Designing a minibinder against citrate lyase holo-[acyl-carrier protein] synthase

A histidine near the target's N terminus lies against both helices of the 66-residue minibinder we start from. The target is citrate lyase holo-[acyl-carrier protein] synthase from Bacillota. All structures and binding effects here are computed predictions, and none was measured at the bench.

Target sequence: MSSLHQKVLEAKEERSLFQSELRNKHGLPVISLTLNLPGGFEGYEGWEAVFKKSRDIISKTFSQGIVEHHHRLGKWGPEGFWVVNLPAETVKKQTIEIEENHFFGRIFDLDVLNEAGTILSRRDFSMEGRQCVVCEKPALSCYRGQSHELWEVKEKVEEIICKGLSRDV

Starting binder: MIEVYREMYEAVQKIADYLIAQGPFAFDDPEEDRKILRDLVRLLQFLERLIEEEERRRRRRRRRRR

In silico complex, binder last:
Amino acid sequence: MSSLHQKVLEAKEERSLFQSELRNKHGLPVISLTLNLPGGFEGYEGWEAVFKKSRDIISKTFSQGIVEHHHRLGKWGPEGFWVVNLPAETVKKQTIEIEENHFFGRIFDLDVLNEAGTILSRRDFSMEGRQCVVCEKPALSCYRGQSHELWEVKEKVEEIICKGLSRDV
Amino acid sequence: MIEVYREMYEAVQKIADYLIAQGPFAFDDPEEDRKILRDLVRLLQFLERLIEEEERRRRRRRRRRR
Repeated sequence: MSSLHQKVLEAKEERSLFQSELRNKHGLPVISLTLNLPGGFEGYEGWEAVFKKSRDIISKTFSQGIVEHHHRLGKWGPEGFWVVNLPAETVKKQTIEIEENHFFGRIFDLDVLNEAGTILSRRDFSMEGRQCVVCEKPALSCYRGQSHELWEVKEKVEEIICKGLSRDV
Repeated sequence: MIEVYREMYEAVQKIADYLIAQGPFAFDDPEEDRKILRDLVRLLQFLERLIEEEERRRRRRRRRRR
């Protein structure tokens, strides 16, 4: 049990280090992407296709600005990284638009490390936090109220994946 | 004491599970998310050690009484 939490922590730490290495190399903002798949990515059919969709939309959105990119399977799931030659604030706003507007957007977790090595947050832009995948309320509100059990969240996420892939979003 | 440690372990585990399940949705700052998870993992490991030590101590006491 503690080995699962340790594995998740290690994945987060390794991702942070690699993102920082890319920023150090280029002096440019770096996007990292993970998939929010509660309970672990291996429990969801179609996660590979969802990951590909995430890479497709990022490539489309930032195509002329992408300097370097990587994708890999981390310890807790797939991870993508893009070095983008655009102002970090522009990059962050566009990643938020992806999270809010893409059919899989609530599954996408896009982080932006700015040119100075600081992770940008939605609060830096006076924006609300991410939406809950189950009820579309702010996720923090659902978290505090314990409004949903893990199995409910998993079923909703599975439904989103199934619908999105069948529609080829 | 072991019962208390087990209750604490279960409570911390529930928090850690919930954080992992809601992760980036719970906090809009991945650095805060990572720091909180690190502290929870450390606390779980500490409680596991205390539980294991108490189990070994109780087994030795039972064997000596027989």

That histidine, His5, touches the binder's Ala16, Ile20, Val41 and Leu44 and hydrogen-bonds to its Asp17. The binder's second helix follows the target helix onward past Val8, Leu9, Lys12 and Glu13, while the end of its first helix reaches target Asn36 and Tyr143. Each trial makes one substitution in the working design, the best sequence so far, and only improvements are carried forward.

Trial 1. The thing to know about L44M is that it leaves the predicted interaction about where it was. Leu44, in the binder's second helix, rests against target His5. Methionine keeps that contact and also reaches target Met1, as binder Val41 now does. The extra contact at the tip of the target chain appears to be worth little, and leucine stays.

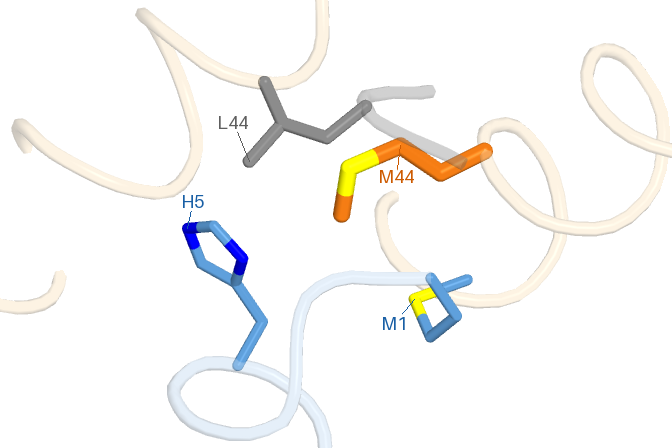
L44M beside target Met1 and His5, with the old side chain gray, the new one orange and target residues blue. Dashes in these pictures mark polar contacts in a single prediction; some don't hold up in repeat predictions, and the text doesn't count them.

Trial 2. L37P is predicted to disfavor complex formation severely. Leu37 lies against target Val8, Leu9 and Lys12, and with proline there the binder cannot be placed reliably. Proline both removes a sizeable hydrophobic side chain and interrupts helical hydrogen bonding, so either could be responsible.

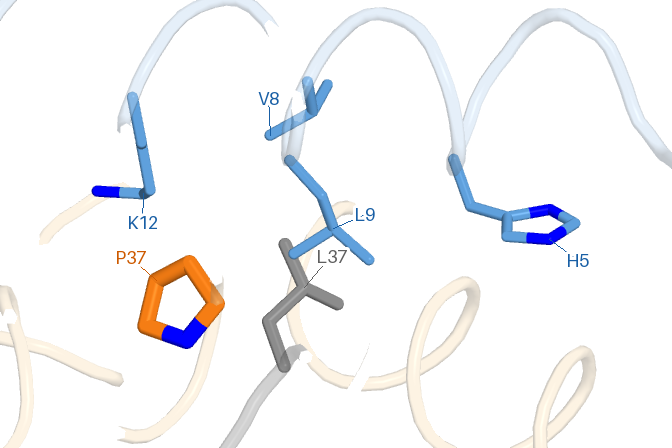
L37P with target His5, Val8, Leu9 and Lys12.

Trial 3. Against the target, the Y9H form is modelled to perform on a par with the working design. Tyr9, in the first helix, only grazes target Met1 and Ser2, and histidine finds no lasting partner. There seems to be little here to lose.

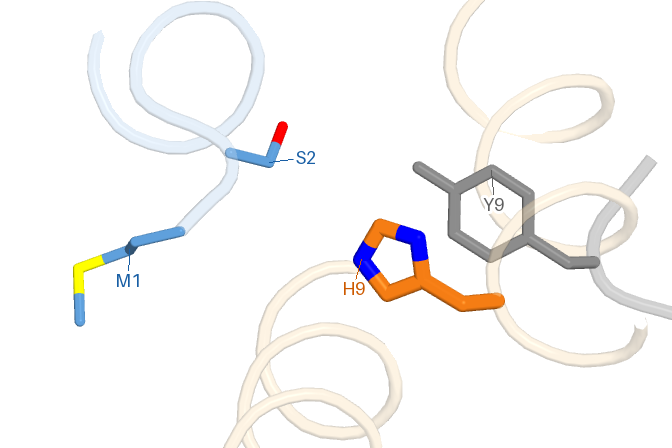
Y9H with target Met1 and Ser2.

Trial 4. The binder is changed by D33Q, with essentially no net effect on computed binding. The salt bridge from Asp33 to target Lys12 becomes a hydrogen bond from the neutral amide. Elsewhere, binder Tyr18 picks up target Leu150 and binder Phe27 meets target Tyr143. A polar partner may be enough for the lysine, though the added contacts could mask a cost.

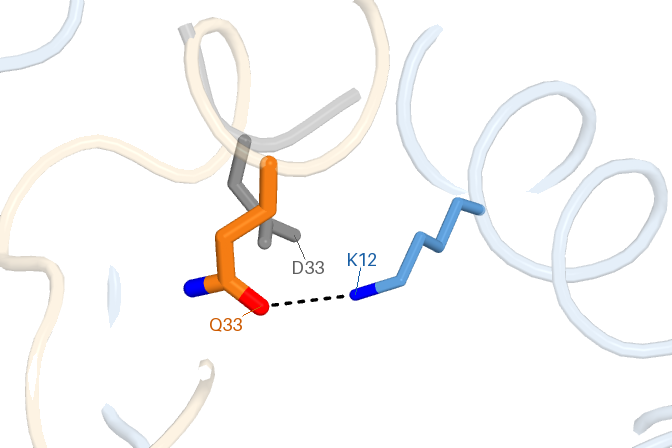
D33Q with target Lys12.

Trial 5. With D28E in place, the binder is expected to hold the target about as well as before. Asp28, in the loop between the helices, brushes target Arg122 and Arg130, whereas the longer glutamate leans on Arg123. Both keep a negative charge among these arginines, which may explain the tie.

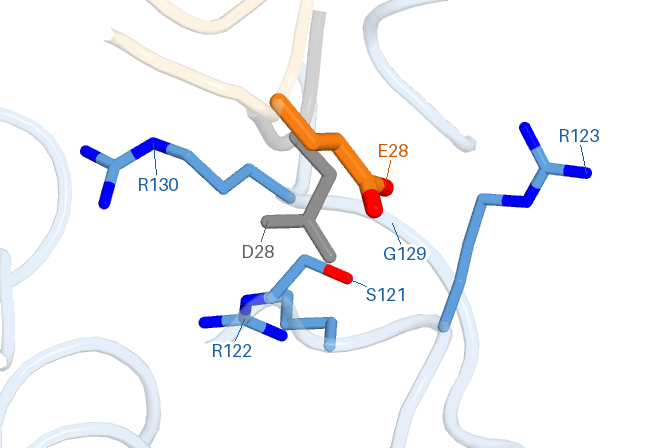
D28E with target Arg122, Arg123 and Arg130.

Trial 6. Relative to the working design, D29N is predicted to bind better. Asp29 in the loop has no consistent target contact, and asparagine only skims target Ile119, so the contacts do not explain the gain. Removing a charge from this acidic stretch of the binder might ease internal repulsion. D29N is carried forward.

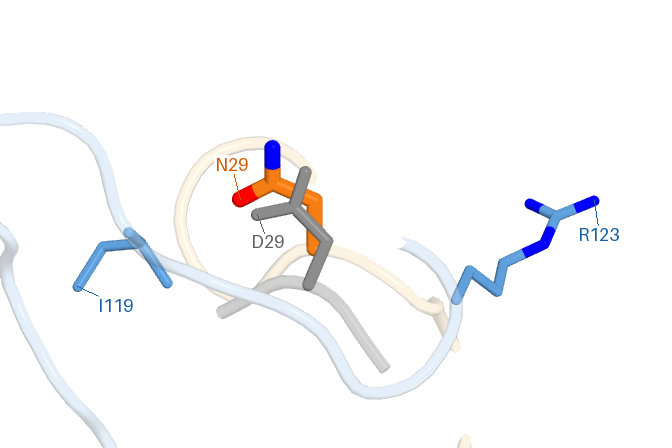
D29N with target Ile119 and Arg123.

Trial 7. The point about Y18F is that it leaves the modelled interaction much the same. Either ring sits against target Tyr143 from the first helix, suggesting that the hydroxyl adds little in this setting. Tyrosine stays.

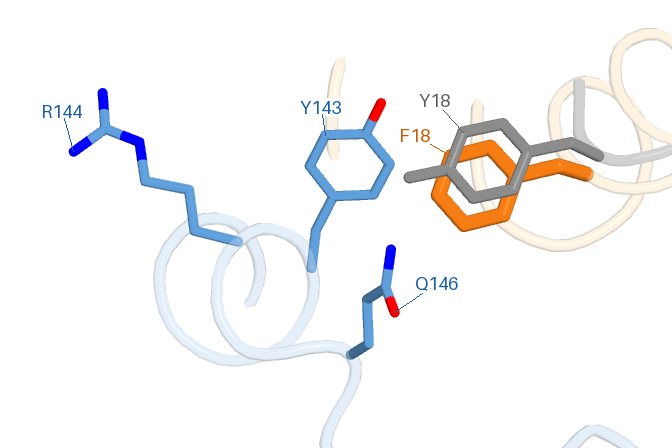
Y18F with target Tyr143, Arg144 and Gln146.

Trial 8. Q22M is predicted to favor complex formation strongly. Gln22, late in the first helix, touches target Tyr143. Methionine keeps that contact and extends to target Leu150 and Val153, aliphatic partners that presumably suit a flexible thioether better than an amide. Nearby, binder Ala21 gains target Pro38, while binder Phe25 trades Tyr143 for Pro38 and Val133. Q22M joins the working design.

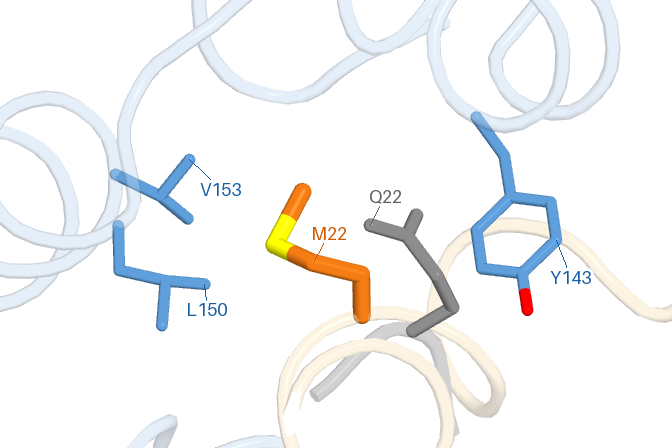
Q22M with target Tyr143, Leu150 and Val153.

Trial 9. The I20Y form is computed to perform far worse against the target than the working design. Ile20, in the first helix, nestles among target His5, Val8 and Trp76, of which tyrosine keeps only Val8. Binder Gln13 and Leu44 also lose His5, and binder Asp28 comes near the similarly charged target Glu99. I suspect the large ring does not fit and displaces the binder.

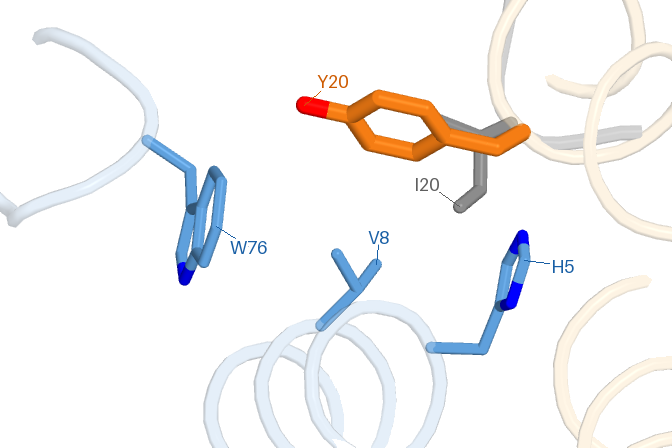
I20Y with target His5, Val8 and Trp76.

Trial 10. The binder is changed by Y18F again, now alongside Met22, and what follows is weaker predicted binding. Tyr18 by now touches target Gln146 and Leu150 as well as Tyr143, while phenylalanine manages only Tyr143. Binder Ala21, Ala26 and Phe27 also lose target Pro38, Leu140 and Tyr143, respectively. The hydroxyl apparently matters once Met22 is present, so a neutral result need not survive a neighboring substitution.

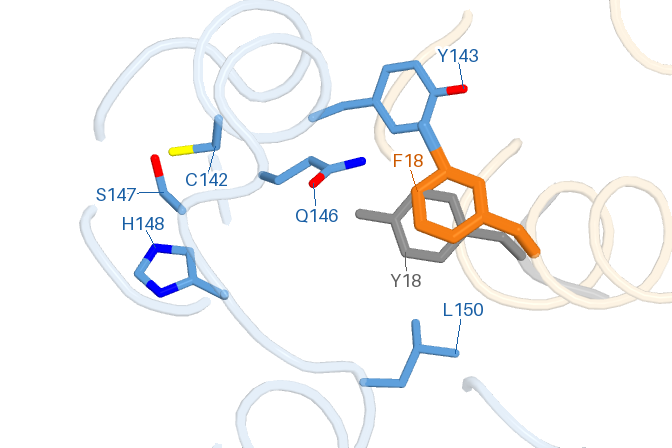
Y18F with target Tyr143, Gln146, His148 and Leu150.

Trial 11. With A16E in place, the binder is expected to bind less well. Ala16, in the first helix, sits against target His5. Glutamate keeps that contact and adds a hydrogen bond, but binder Leu44 loses its hold on the histidine. The bond may not repay the cost of crowding and partly desolvating a carboxylate.

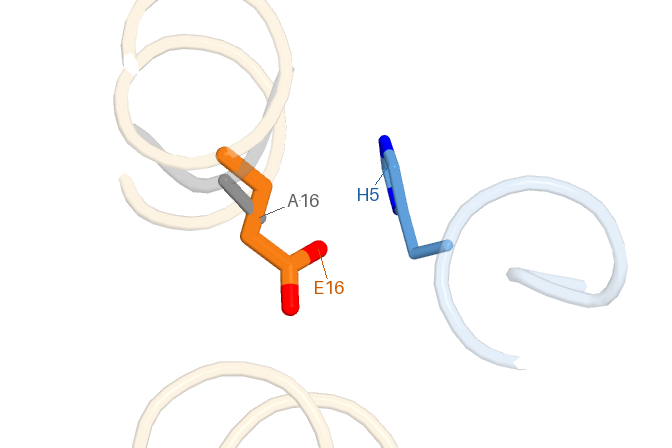
A16E with target His5.

Trial 12. Relative to the working design, I20S is predicted to bind worse. Serine touches target Leu4 and Val8 but gives up isoleucine's contacts with His5 and Trp76. Binder Ala21 gains a backbone hydrogen bond to target Gly39 while losing Pro38. Taken with I20Y, this suggests a site that prefers a hydrophobic side chain of medium size.

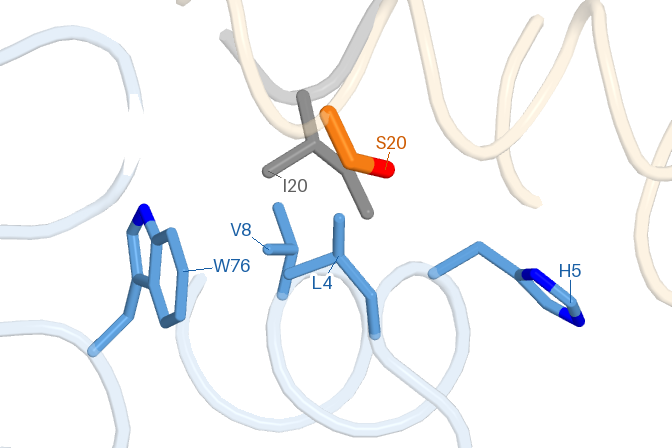
I20S with target Leu4, His5, Val8 and Trp76.

Trial 13. The thing to know about D28Y is that it greatly weakens the predicted interaction. In the current working design, Asp28 lies against target Ser121 and Arg122 and hydrogen-bonds to the Arg122 backbone. Tyrosine moves to target Leu140 instead, while binder Ala21 and Phe25 both lose target Pro38, and Phe25 also loses Val133. Since glutamate was tolerated earlier, the loop probably suits an acid better than a bulky ring.

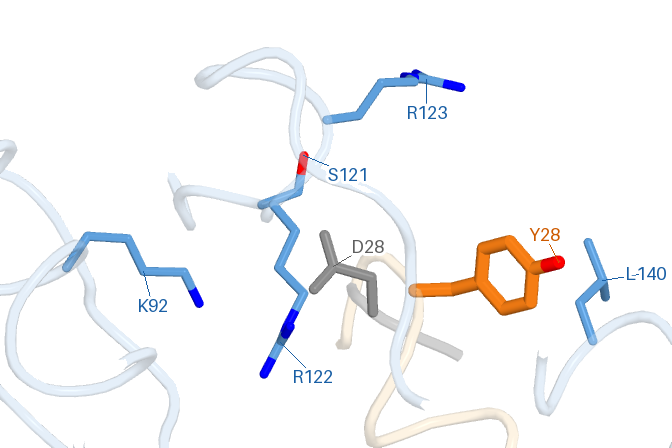
D28Y with target Ser121, Arg122 and Leu140.

Trial 14. Q45H is predicted to leave complex formation essentially unaffected. Gln45, in the second helix, now makes only glancing contact with target Gln6, and histidine rests on target Met1 instead. As with L44M, reaching Met1 brings no evident benefit.

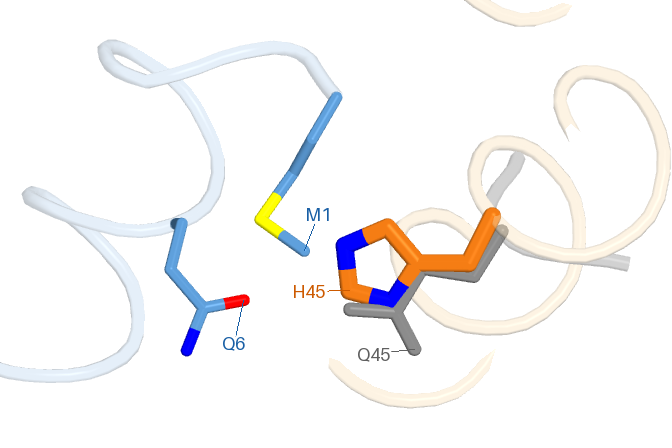
Q45H with target Met1 and Gln6.

Trial 15. Against the target, the G23E form is modelled to perform far worse than the working design. Gly23, near the end of the first helix, just brushes target Tyr143. Glutamate forms a salt bridge with target Lys12 but also approaches the negative charge of target Asp109. Binder Gln13, Glu31 and Arg34 lose target His5, Ile119 and Ser16, respectively. Repulsion and added bulk plausibly outweigh the new ion pair.

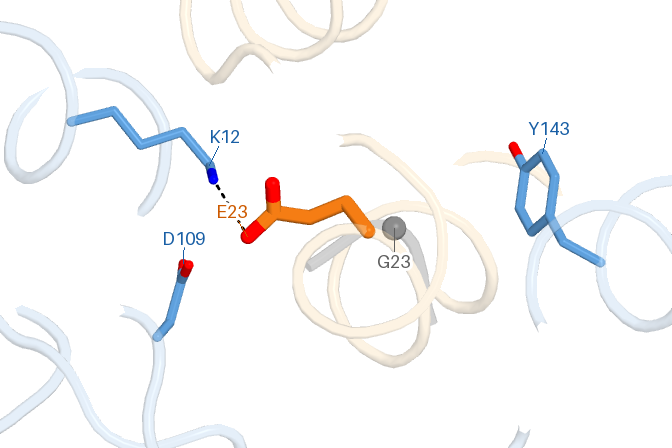
G23E with target Lys12, Asp109 and Tyr143.

Trial 16. The binder is changed by R38A, and computed binding hardly moves. Arg38, in the second helix, touches target Leu9 and pairs with target Glu13, while alanine keeps only Leu9. Elsewhere, binder Arg34 loses its hydrogen bond to target Ser16, binder Asp28 gains a salt bridge to target Arg130, and binder Ala26 meets target Ala139. The Glu13 pairing seems either dispensable or compensated, and arginine stays.

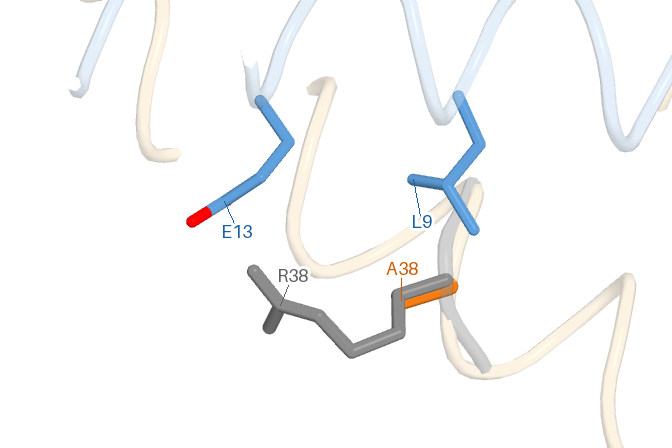
R38A with target Leu9 and Glu13.

Trial 17. With A21L in place, the binder is expected to hold the target more weakly. Ala21, in the first helix, fits against target Pro38 and Leu150, but leucine retains only Pro38. Binder Met22 and Phe25 both lose target Val153, as though the larger side chain props the surfaces apart.

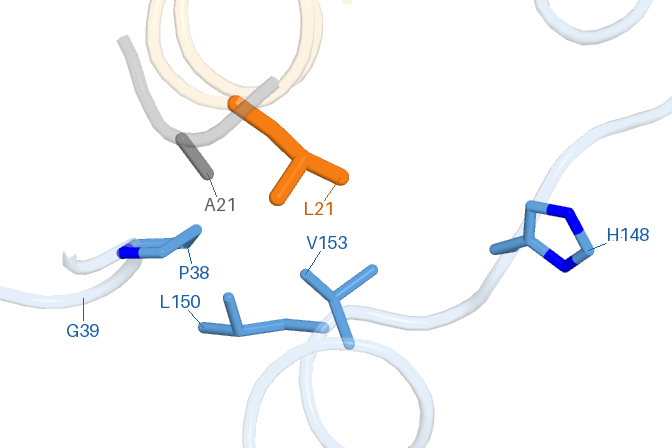
A21L with target Pro38, Leu150 and Val153.

Trial 18. Relative to the working design, F25W is predicted to bind better. Phe25, at the end of the first helix, sits among target Asn36, Pro38, Val133 and Val153. Tryptophan keeps them all, reaches target Arg130 and Val157, and hydrogen-bonds to the backbone of target Arg106. Binder Pro24 gains Asn36, though binder Met22 loses target Tyr143. The indole probably fills the pocket more fully while supplying a donor that phenylalanine lacks. F25W is carried forward.

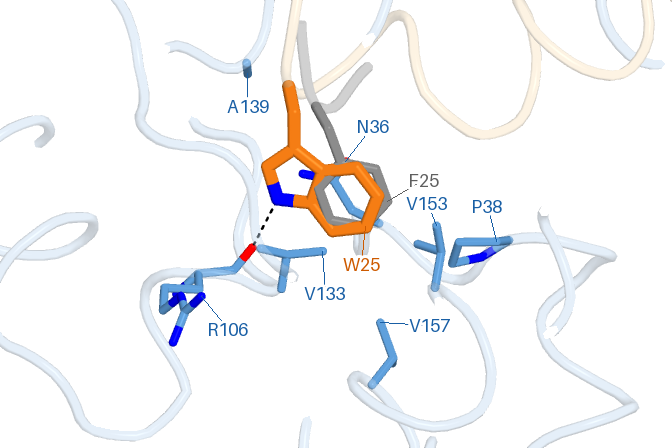
F25W with target Asn36, Pro38, Arg106, Val133, Val153 and Val157.

Trial 19. The point about Q13E is that it leaves the predicted interaction about the same. Glutamine and glutamate both lie against target His5 from the first helix, so the charge seems to matter little at this position. Glutamine stays.

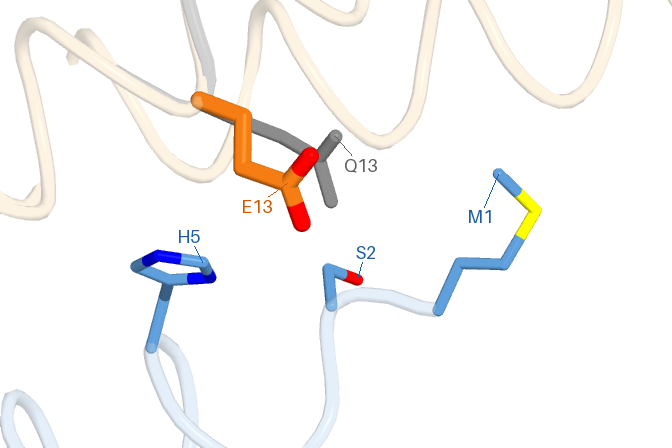
Q13E with target Met1, Ser2 and His5.

The best design overall carries D29N, Q22M and F25W. It is predicted to bind far better than the starting binder, and its interface is modelled with confidence.

Final binder: MIEVYREMYEAVQKIADYLIAMGPWAFDNPEEDRKILRDLVRLLQFLERLIEEEERRRRRRRRRRR

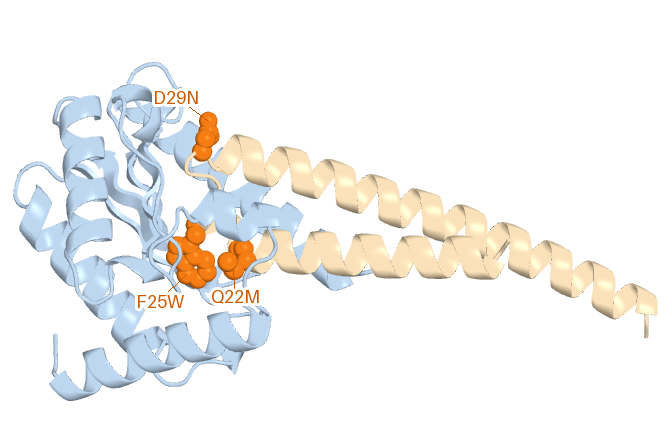
The whole final complex, with the target pale blue, the binder pale orange and the side chains from Q22M, F25W and D29N as orange spheres.

The predictions favor a binder that seats the end of its first helix in the largely hydrophobic patch around target Pro38, Val133, Leu150, Val153 and Val157. That means a flexible nonpolar methionine at binder position 22 and a tryptophan at 25, whose ring can also bond to the target backbone. With Met22 present, tyrosine is preferred at 18, perhaps because of the hydrogen bond it makes to the backbone of target His148 in the final model.

Along the target's N-terminal helix, the models favor keeping the binder's aliphatic Ile20 and Leu37, although the latter is compared only with proline. In the binder's loop, they favor an acid at 28 near target Arg122, and asparagine over aspartate at 29. Binder positions 9, 13, 33, 38, 44 and 45 accept the substitutions tried, including those that remove a salt bridge.

The predictions argue against proline at 37, tyrosine at 20 or 28, and a small polar residue at 20. They also favor leaving the binder's Ala16, Ala21 and Gly23 small: each larger replacement tried there weakens modelled binding, even when it brings a new hydrogen bond or salt bridge.